Shaping a minibinder for the Ig-like domain of endoglucanase C

The surface our binder covers is a patch of strands, loops and a short helix on the Ig-like domain of endoglucanase C from Cellulomonas fimi. It mixes greasy side chains with threonines and positively charged arginines.

The target sequence: AAPVVTQHPADVRARVGTRAVFRAAADGYPTPCVVWQVRWGGGSWRPIPWATSTTLSVPVTVLAAGTEYRAVFTNAVGTAATEPAELAVQ

The starting binder, a helical protein of 63 residues: MRSIFRSLYREARRIGDFSPREVAFQLGLFAFRSGFPELGRRIEDYRERVEDPTDDEVLRVLA

Here is the predicted structure of the unmutated complex.
């Protein structure tokens, strides 16, 4: 069956110098793989090539302000993306 | 202008235990959103070819 998202990431507020953690999950057969994507301020989604776990750890720097993250789950049958989650840099 | 990007890279590397790959990726995003798409593409192209860059390698891309 095509992937179905079972856990959407939550928004995170975090201070510069720490890490923000986003979690996602999906069911599907064969078991879906995941790649996280990032965008700034409603822009185009870009993959984070090494972010292939259901947990994403993002460095919180001033450069990360206004970014949003989503997980994209894919298997041989189909693909599903989570709702976006925002990183609020403090 | 390129000196600002190198300074931002160095500062981000000092703030925490963040890898060159992660900081370079964020800097590439920043370049796109700040109106420097050529630099953003250059960073993106380099990152696609090199999995675990060093500081010196990233700084050369930003030069």
């Amino acid at each position: 069956a095509a992937p179905v998202v079972t856990q959407h990431p939550a928004d995170v507020r975090a201070r510069v110098g720490t890490r923000a953690v986003f979690r996602a999950a999906a069911d599907g057969y064969p078991t879906p793989c995941v790649v996280w994507q990032v965008r700034w301020g409603g822009g185009s989604w870009r993959p984070i090539p090494w972010a292939t776990s259901t947990t994403l750890s993002v460095p919180v720097t001033v450069l990360a302000a206004g970014t949003e993250y989503r997980a994209v789950f894919t298997n041989a049958v189909g693909t599903a993306a989570t709702e976006p989650a925002e990183l609020a840099v403090q | 202008m390129r000196s600002i990007f190198r300074s931002l890279y160095r500062e981000a590397r000092r703030i925490g235990d963040f890898s060159p790959r992660e900081v370079a990726f964020q800097l590439g995003l920043f370049a796109f959103r700040s109106g420097f798409p050529e630099l953003g593409r250059r960073i993106e192209d380099y990152r696609e070819r090199v999995e675990d860059p060093t500081d010196d390698e990233v700084l050369r891309v930003l030069a």

Every structure and binding effect here comes from calculation, not experiment. Each design makes swaps in the current lead, the best binder so far, beginning with the starting sequence. Swapped residues always belong to the binder.

Problem. Loop residue D17 makes a backbone hydrogen bond to target R19. In helix 2, E22 forms a salt bridge with that arginine and touches target P59, while F30 meets target L63. Suppose D17->F, E22->D and F30->R were present. Would binding suffer?

Solution. Yes, predicted binding is far poorer, and no reliable pose emerges. The shorter aspartate may miss target R19, but any of these swaps could be responsible.

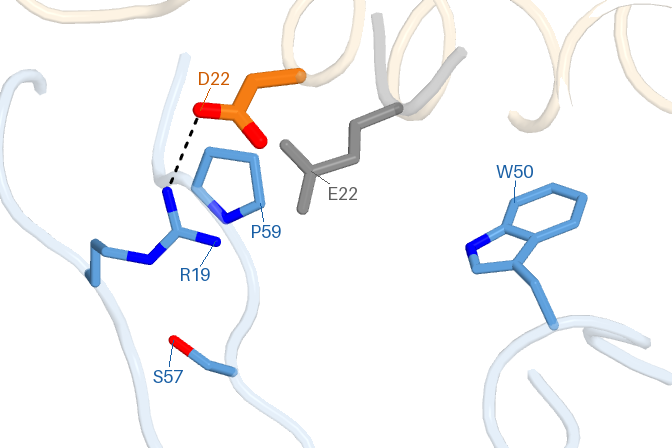
E22->D beside target R19 and P59, with the old side chain gray, the new one orange and target residues blue. Dashes in these pictures mark polar contacts in a single prediction; the text goes by what most predictions agree on, which may be fewer bonds.

Problem. In helix 2, R21 rests on target W50, and its neighbour E22 pairs with target R19. What verdict would you give R21->L with E22->S?

Solution. Strongly unfavourable; computed binding plunges. The binder's placement is uncertain, though serine's inability to form the salt bridge is a plausible cause.

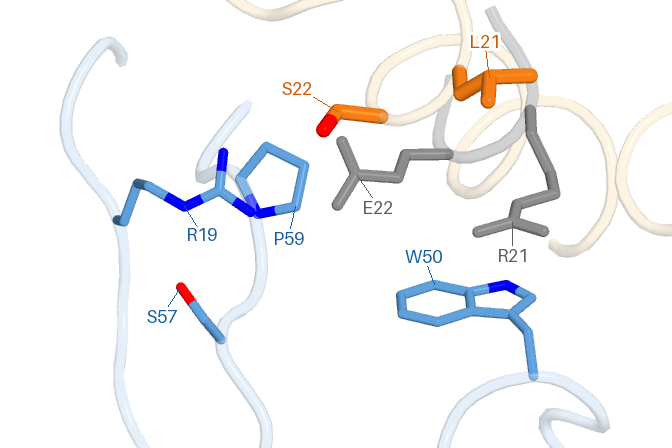
E22->S and R21->L near target R19, W50 and P59.

Problem. Loop residue F18 spreads across target G17, T18, R19, P59 and T61. In helix 2, R21 and R33 lie against target W50 and W40, respectively. How would you describe the impact of F18->W, R21->M and R33->Y?

Solution. Very negative, most likely. Without a dependable pose, we can only guess that tryptophan is too bulky for the phenylalanine's seat.

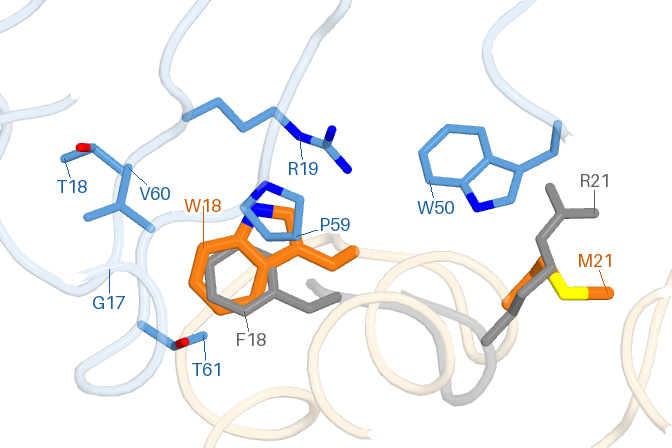
F18->W and R21->M with target G17 to R19, W50 and P59 to T61.

Problem. I15 in helix 1 touches target V16, and L29 in helix 2 touches target V38. Would I15->H with L29->Q make a poorer binder?

Solution. Yes, a far poorer one is predicted, with its position unresolved. Both swaps offer polar groups to valines, which probably weakens hydrophobic packing.

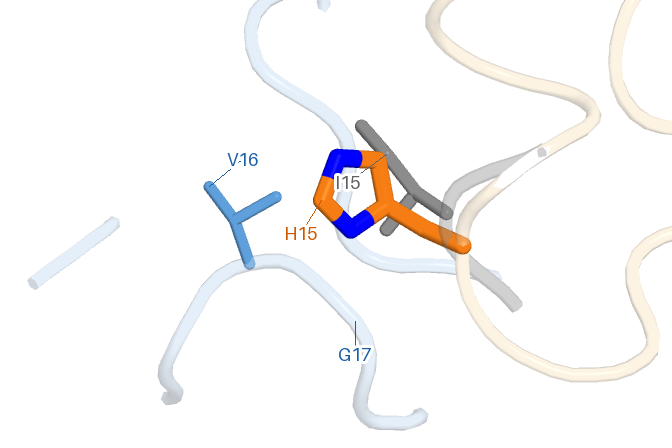
I15->H beside target V16 and G17.

Problem. Along helix 2, L27, L29 and R33 meet target L63, V38 and W40, respectively. What is your verdict on L27->P, L29->K and R33->L?

Solution. Unfavourable; modelled binding drops steeply, and no trustworthy pose remains. Proline may disrupt the helix, and lysine's charge seems ill suited to a valine.

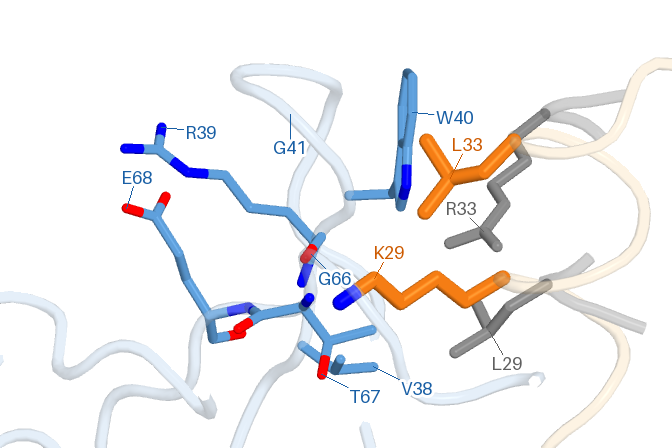
L29->K and R33->L laid onto the current lead's pose, near target V38 and W40.

Problem. F18 lies over the patch around target P59. In helix 2, F25 covers target V38, I48 and W50, while Q26 hydrogen-bonds to target T61 and the backbone of P59. What impact would F18->D, F25->S and Q26->Y have?

Solution. Severely negative, we expect. The new contacts cannot be trusted, but removing both phenylalanines and the glutamine amide probably strips away much of the interface.

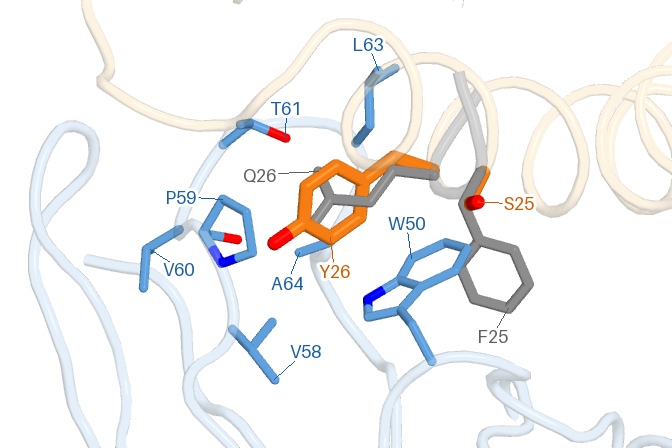
Q26->Y and F25->S laid onto the current lead's pose, near target W50, P59 and T61.

Problem. I15 touches target V16, F32 in helix 2 leans on target R46, and R47 in helix 3 meets target W50. Suppose we have I15->A, F32->E and R47->M. Is this a poorer binder?

Solution. No, it is predicted to be better, and all three swaps pass into the current lead. E32 forms a salt bridge with target R46, against which binder F25 and L29 now also settle. A15 only grazes target V16 and G17, while M47 stays on target W50. The charge pair is an appealing explanation, though its effect is not isolated.

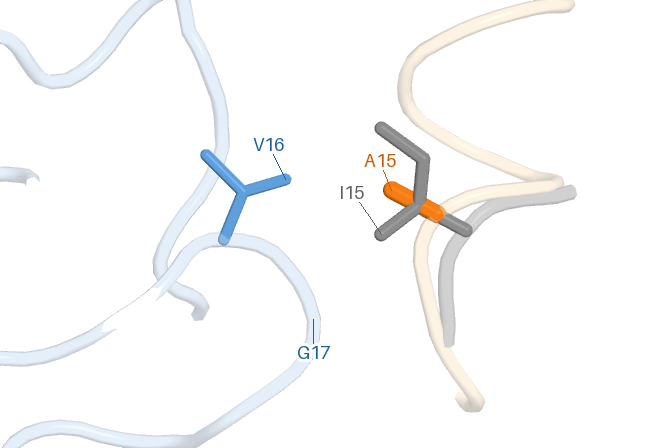
I15->A beside target V16 and G17.

Problem. F18's broad footprint now includes target V60, and R21 still rests on target W50. How would you judge F18->Q with R21->W?

Solution. Unfavourable; predicted binding falls sharply, with no clear pose. Glutamine probably cannot replace the flat hydrophobic ring, and the added tryptophan may crowd the site.

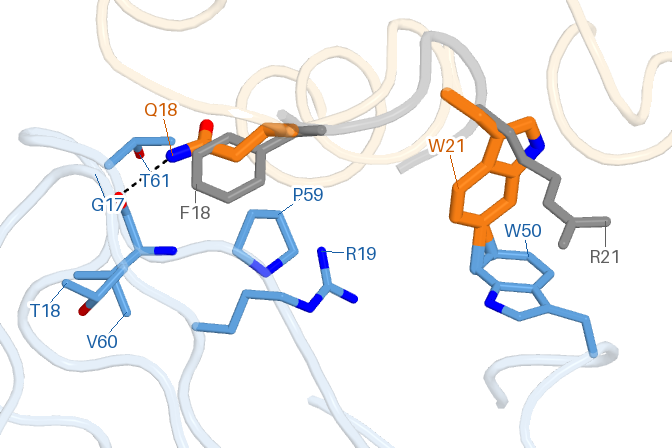
F18->Q and R21->W with target R19, W50 and P59 to T61.

Problem. I4 in helix 1 has no consistent contact with the target, and M47 touches target W50. How would I4->R with M47->L affect binding?

Solution. Positively, most likely, so this design becomes the current lead, carrying both swaps forward. Neither new residue holds a stable contact with the target, so the contacts do not explain the gain.

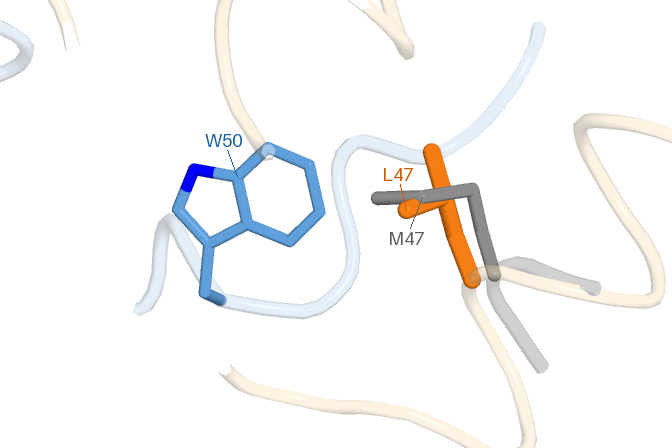
M47->L shown with target W50.

Problem. L8 in helix 1 sits on target L63, which V23 in helix 2 just brushes. L29 contacts target V38 and R46. Would L8->F, V23->L and L29->V weaken binding?

Solution. Yes, greatly, in the prediction. F8 spreads over target T61, V62 and L63, L23 skims target T61, and V29 trades target V38 for W40. Binder A12 loses target T61, and binder Q26 loses target L63. All three swaps stay hydrophobic, so shape seems to matter too.

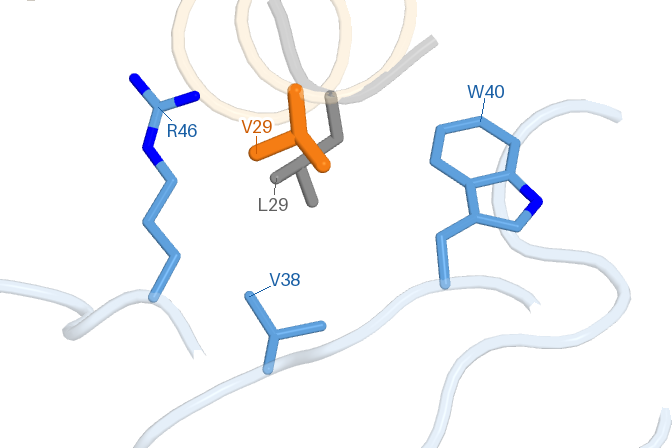
L29->V among target V38, W40 and R46.

Problem. A15 and loop residue G16 lightly touch target G17, beside F18's broad seat. What verdict suits A15->L, G16->L and F18->S?

Solution. Unfavourable; computed binding goes down. L15 remains marginal and L16 reaches target G17 and P59, but S18 retains only target P59. The added packing apparently cannot repay the loss of the ring.

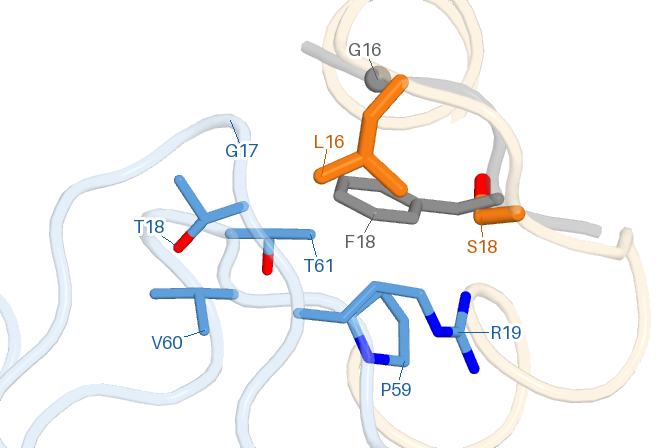
F18->S and G16->L with target G17 to R19 and P59 to T61.

Problem. Q26 hydrogen-bonds to target P59 and T61, while G28, also in helix 2, scarcely reaches target R46. What is the impact of Q26->H with G28->E?

Solution. Very negative, most likely. H26 keeps the bond to target T61 but loses the one to the backbone. E28 gains a salt bridge with target R46, yet binder F25 and E44 stop packing against that arginine. An extra charge pair may not be worth disturbing existing contacts.

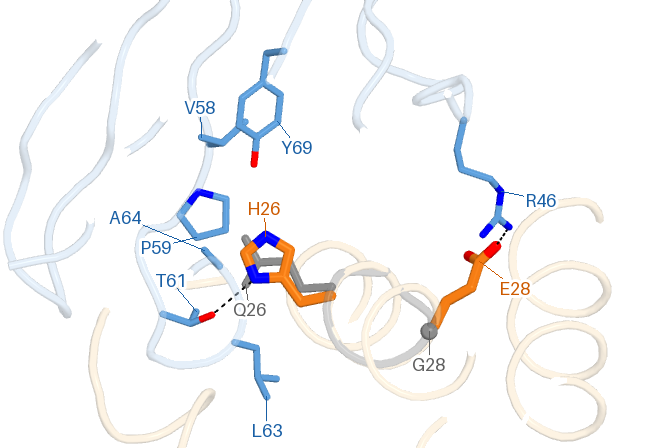
Q26->H and G28->E near target R46, P59 and T61.

Problem. A12 in helix 1 fits against target T61. R33 lies on target W40 and hydrogen-bonds to the backbone of target A65. Suppose A12->W and R33->T were present. Would binding be poorer?

Solution. Yes, far poorer, as modelled. W12 reaches target V16, T61 and V62, but binder F18 loses target V60 and T61. T33 keeps target W40 without the hydrogen bond. The large indole may be pushing the phenylalanine aside.

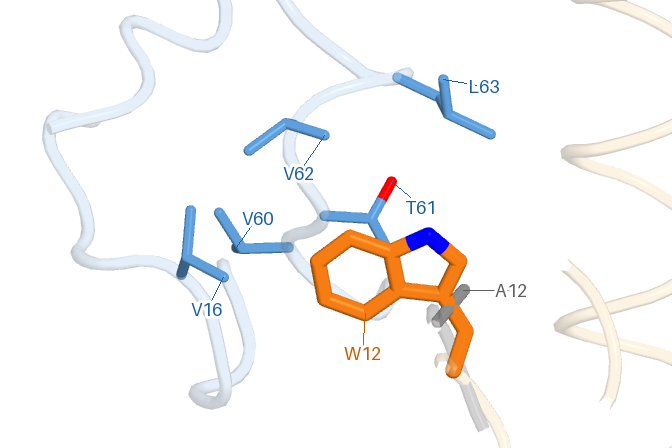
A12->W beside target V16, T61 and V62.

Problem. F25 nestles among target V38, R46, I48 and W50, and R33 spans target W40 and A65. Your verdict on F25->Q with R33->N?

Solution. Unfavourable; expected binding declines. Q25 keeps only target W50, and N33 only target W40. Binder L29 picks up target R39 and W40, apparently too little to replace the ring and the hydrogen bond.

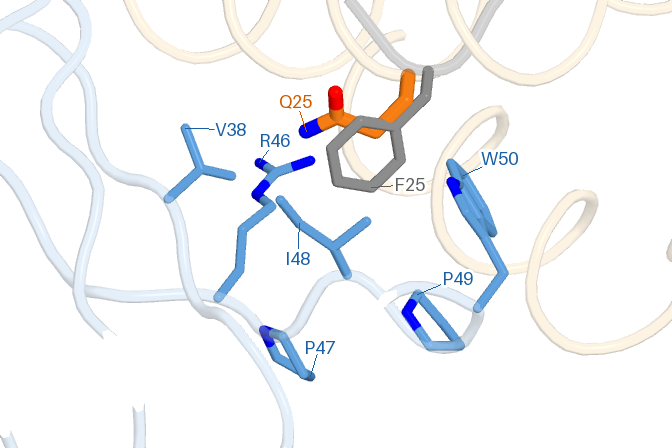
F25->Q among target V38, R46, I48 and W50.

Problem. D17 and E22 both engage target R19, and Q26 bonds to target P59 and T61. How would you describe the effect of D17->K, E22->F and Q26->L?

Solution. Strongly negative, by prediction. K17 hardly meets target R19, F22 lies on target W50, V58 and P59, and L26 retains only target L63. Greasy contacts seem a poor exchange for the salt bridge and hydrogen bonds.

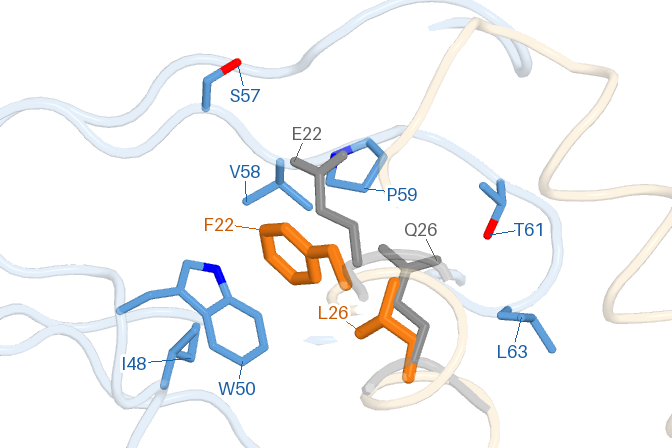
Q26->L and E22->F near target W50, P59, T61 and L63.

Problem. G16 grazes target G17, while E44 in helix 3 lies against target R46 and forms a salt bridge with it. Would G16->N with E44->Y give a poorer binder?

Solution. Yes, a poorer one is predicted. N16 settles on target G17 and Y44 still touches target R46, but the salt bridge goes, and binder L29 loses that arginine. The missing negative charge is a likely contributor.

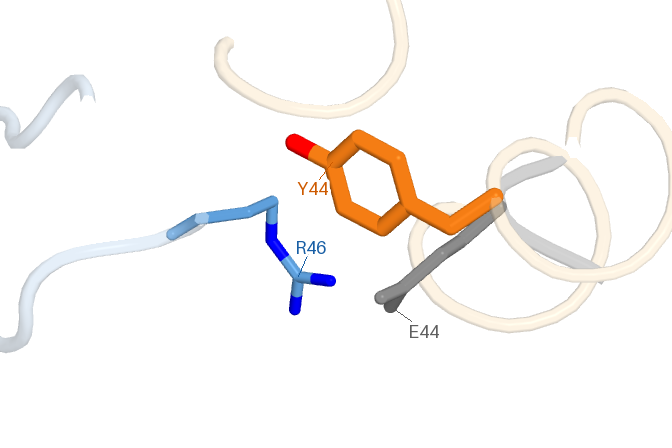
E44->Y beside target R46.

Problem. G28 brushes target R46, and L29 rests against target V38 and R46. What verdict would you give G28->Q with L29->E?

Solution. Unfavourable; modelled binding falls. Q28 adds little, E29 loses target V38, and binder E44 lets go of target R46. Even near an arginine, position 29 appears to need leucine's hydrophobic fit more than a charge.

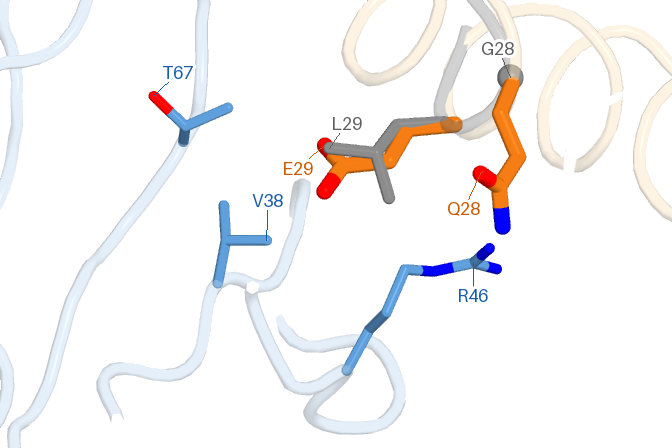
L29->E and G28->Q near target V38 and R46.

Problem. E22 pairs with target R19, G28 sits at the fringe of target R46, and L29 covers target V38. What impact do you expect from E22->H, G28->R and L29->Y?

Solution. A very negative one, most likely. H22 hydrogen-bonds to target W50 but gives up the salt bridge, R28 puts positive charge beside target R46, and Y29 leaves target V38 for W40. Lost pairing, repulsion and altered packing could all contribute.

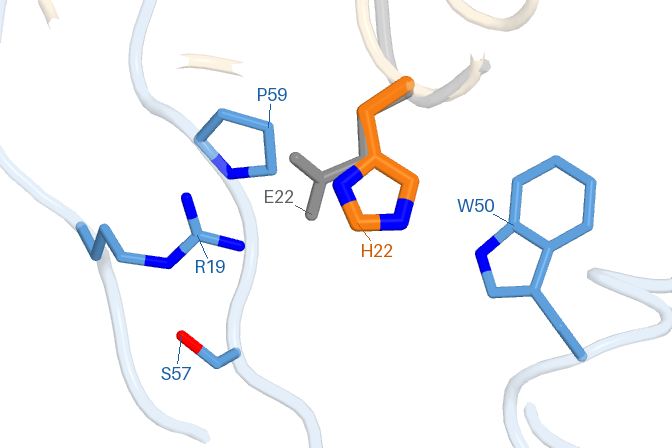
E22->H near target R19, W50 and P59.

The best design overall carries I4->R, I15->A, F32->E and R47->L, the last by way of methionine. It is predicted to bind far better than the start, with a confidently modelled interface.

Its sequence: MRSRFRSLYREARRAGDFSPREVAFQLGLFAERSGFPELGRRIEDYLERVEDPTDDEVLRVLA

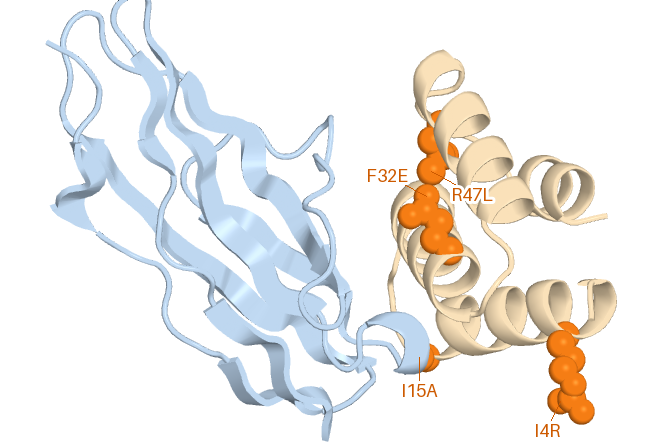
The whole final complex, with the target pale blue, the binder pale orange and side chains that differ from the start as orange spheres.

So what does this target want? Since the swaps always come in groups, lessons about single positions are inferences. The predictions favour a hydrophobic centre, with binder F18 across the patch around target P59, binder F25 among target V38, I48 and W50, and binder L29 on target V38. Binder L8, L27 and F30 surround target L63, and a small residue at binder position 12 fits against target T61.

Around that centre, they favour matched polar partners: binder E22 for target R19, and binder E32 and E44 for target R46. Binder Q26 supplies an amide for target T61 and the P59 backbone, while binder R21 and R33 lay long side chains on target W50 and W40.

The predictions discourage replacing the central phenylalanines, exchanging polar bonds for grease, adding bulk at binder positions 12 or 28, putting proline in helix 2, and placing positive charge beside target R46.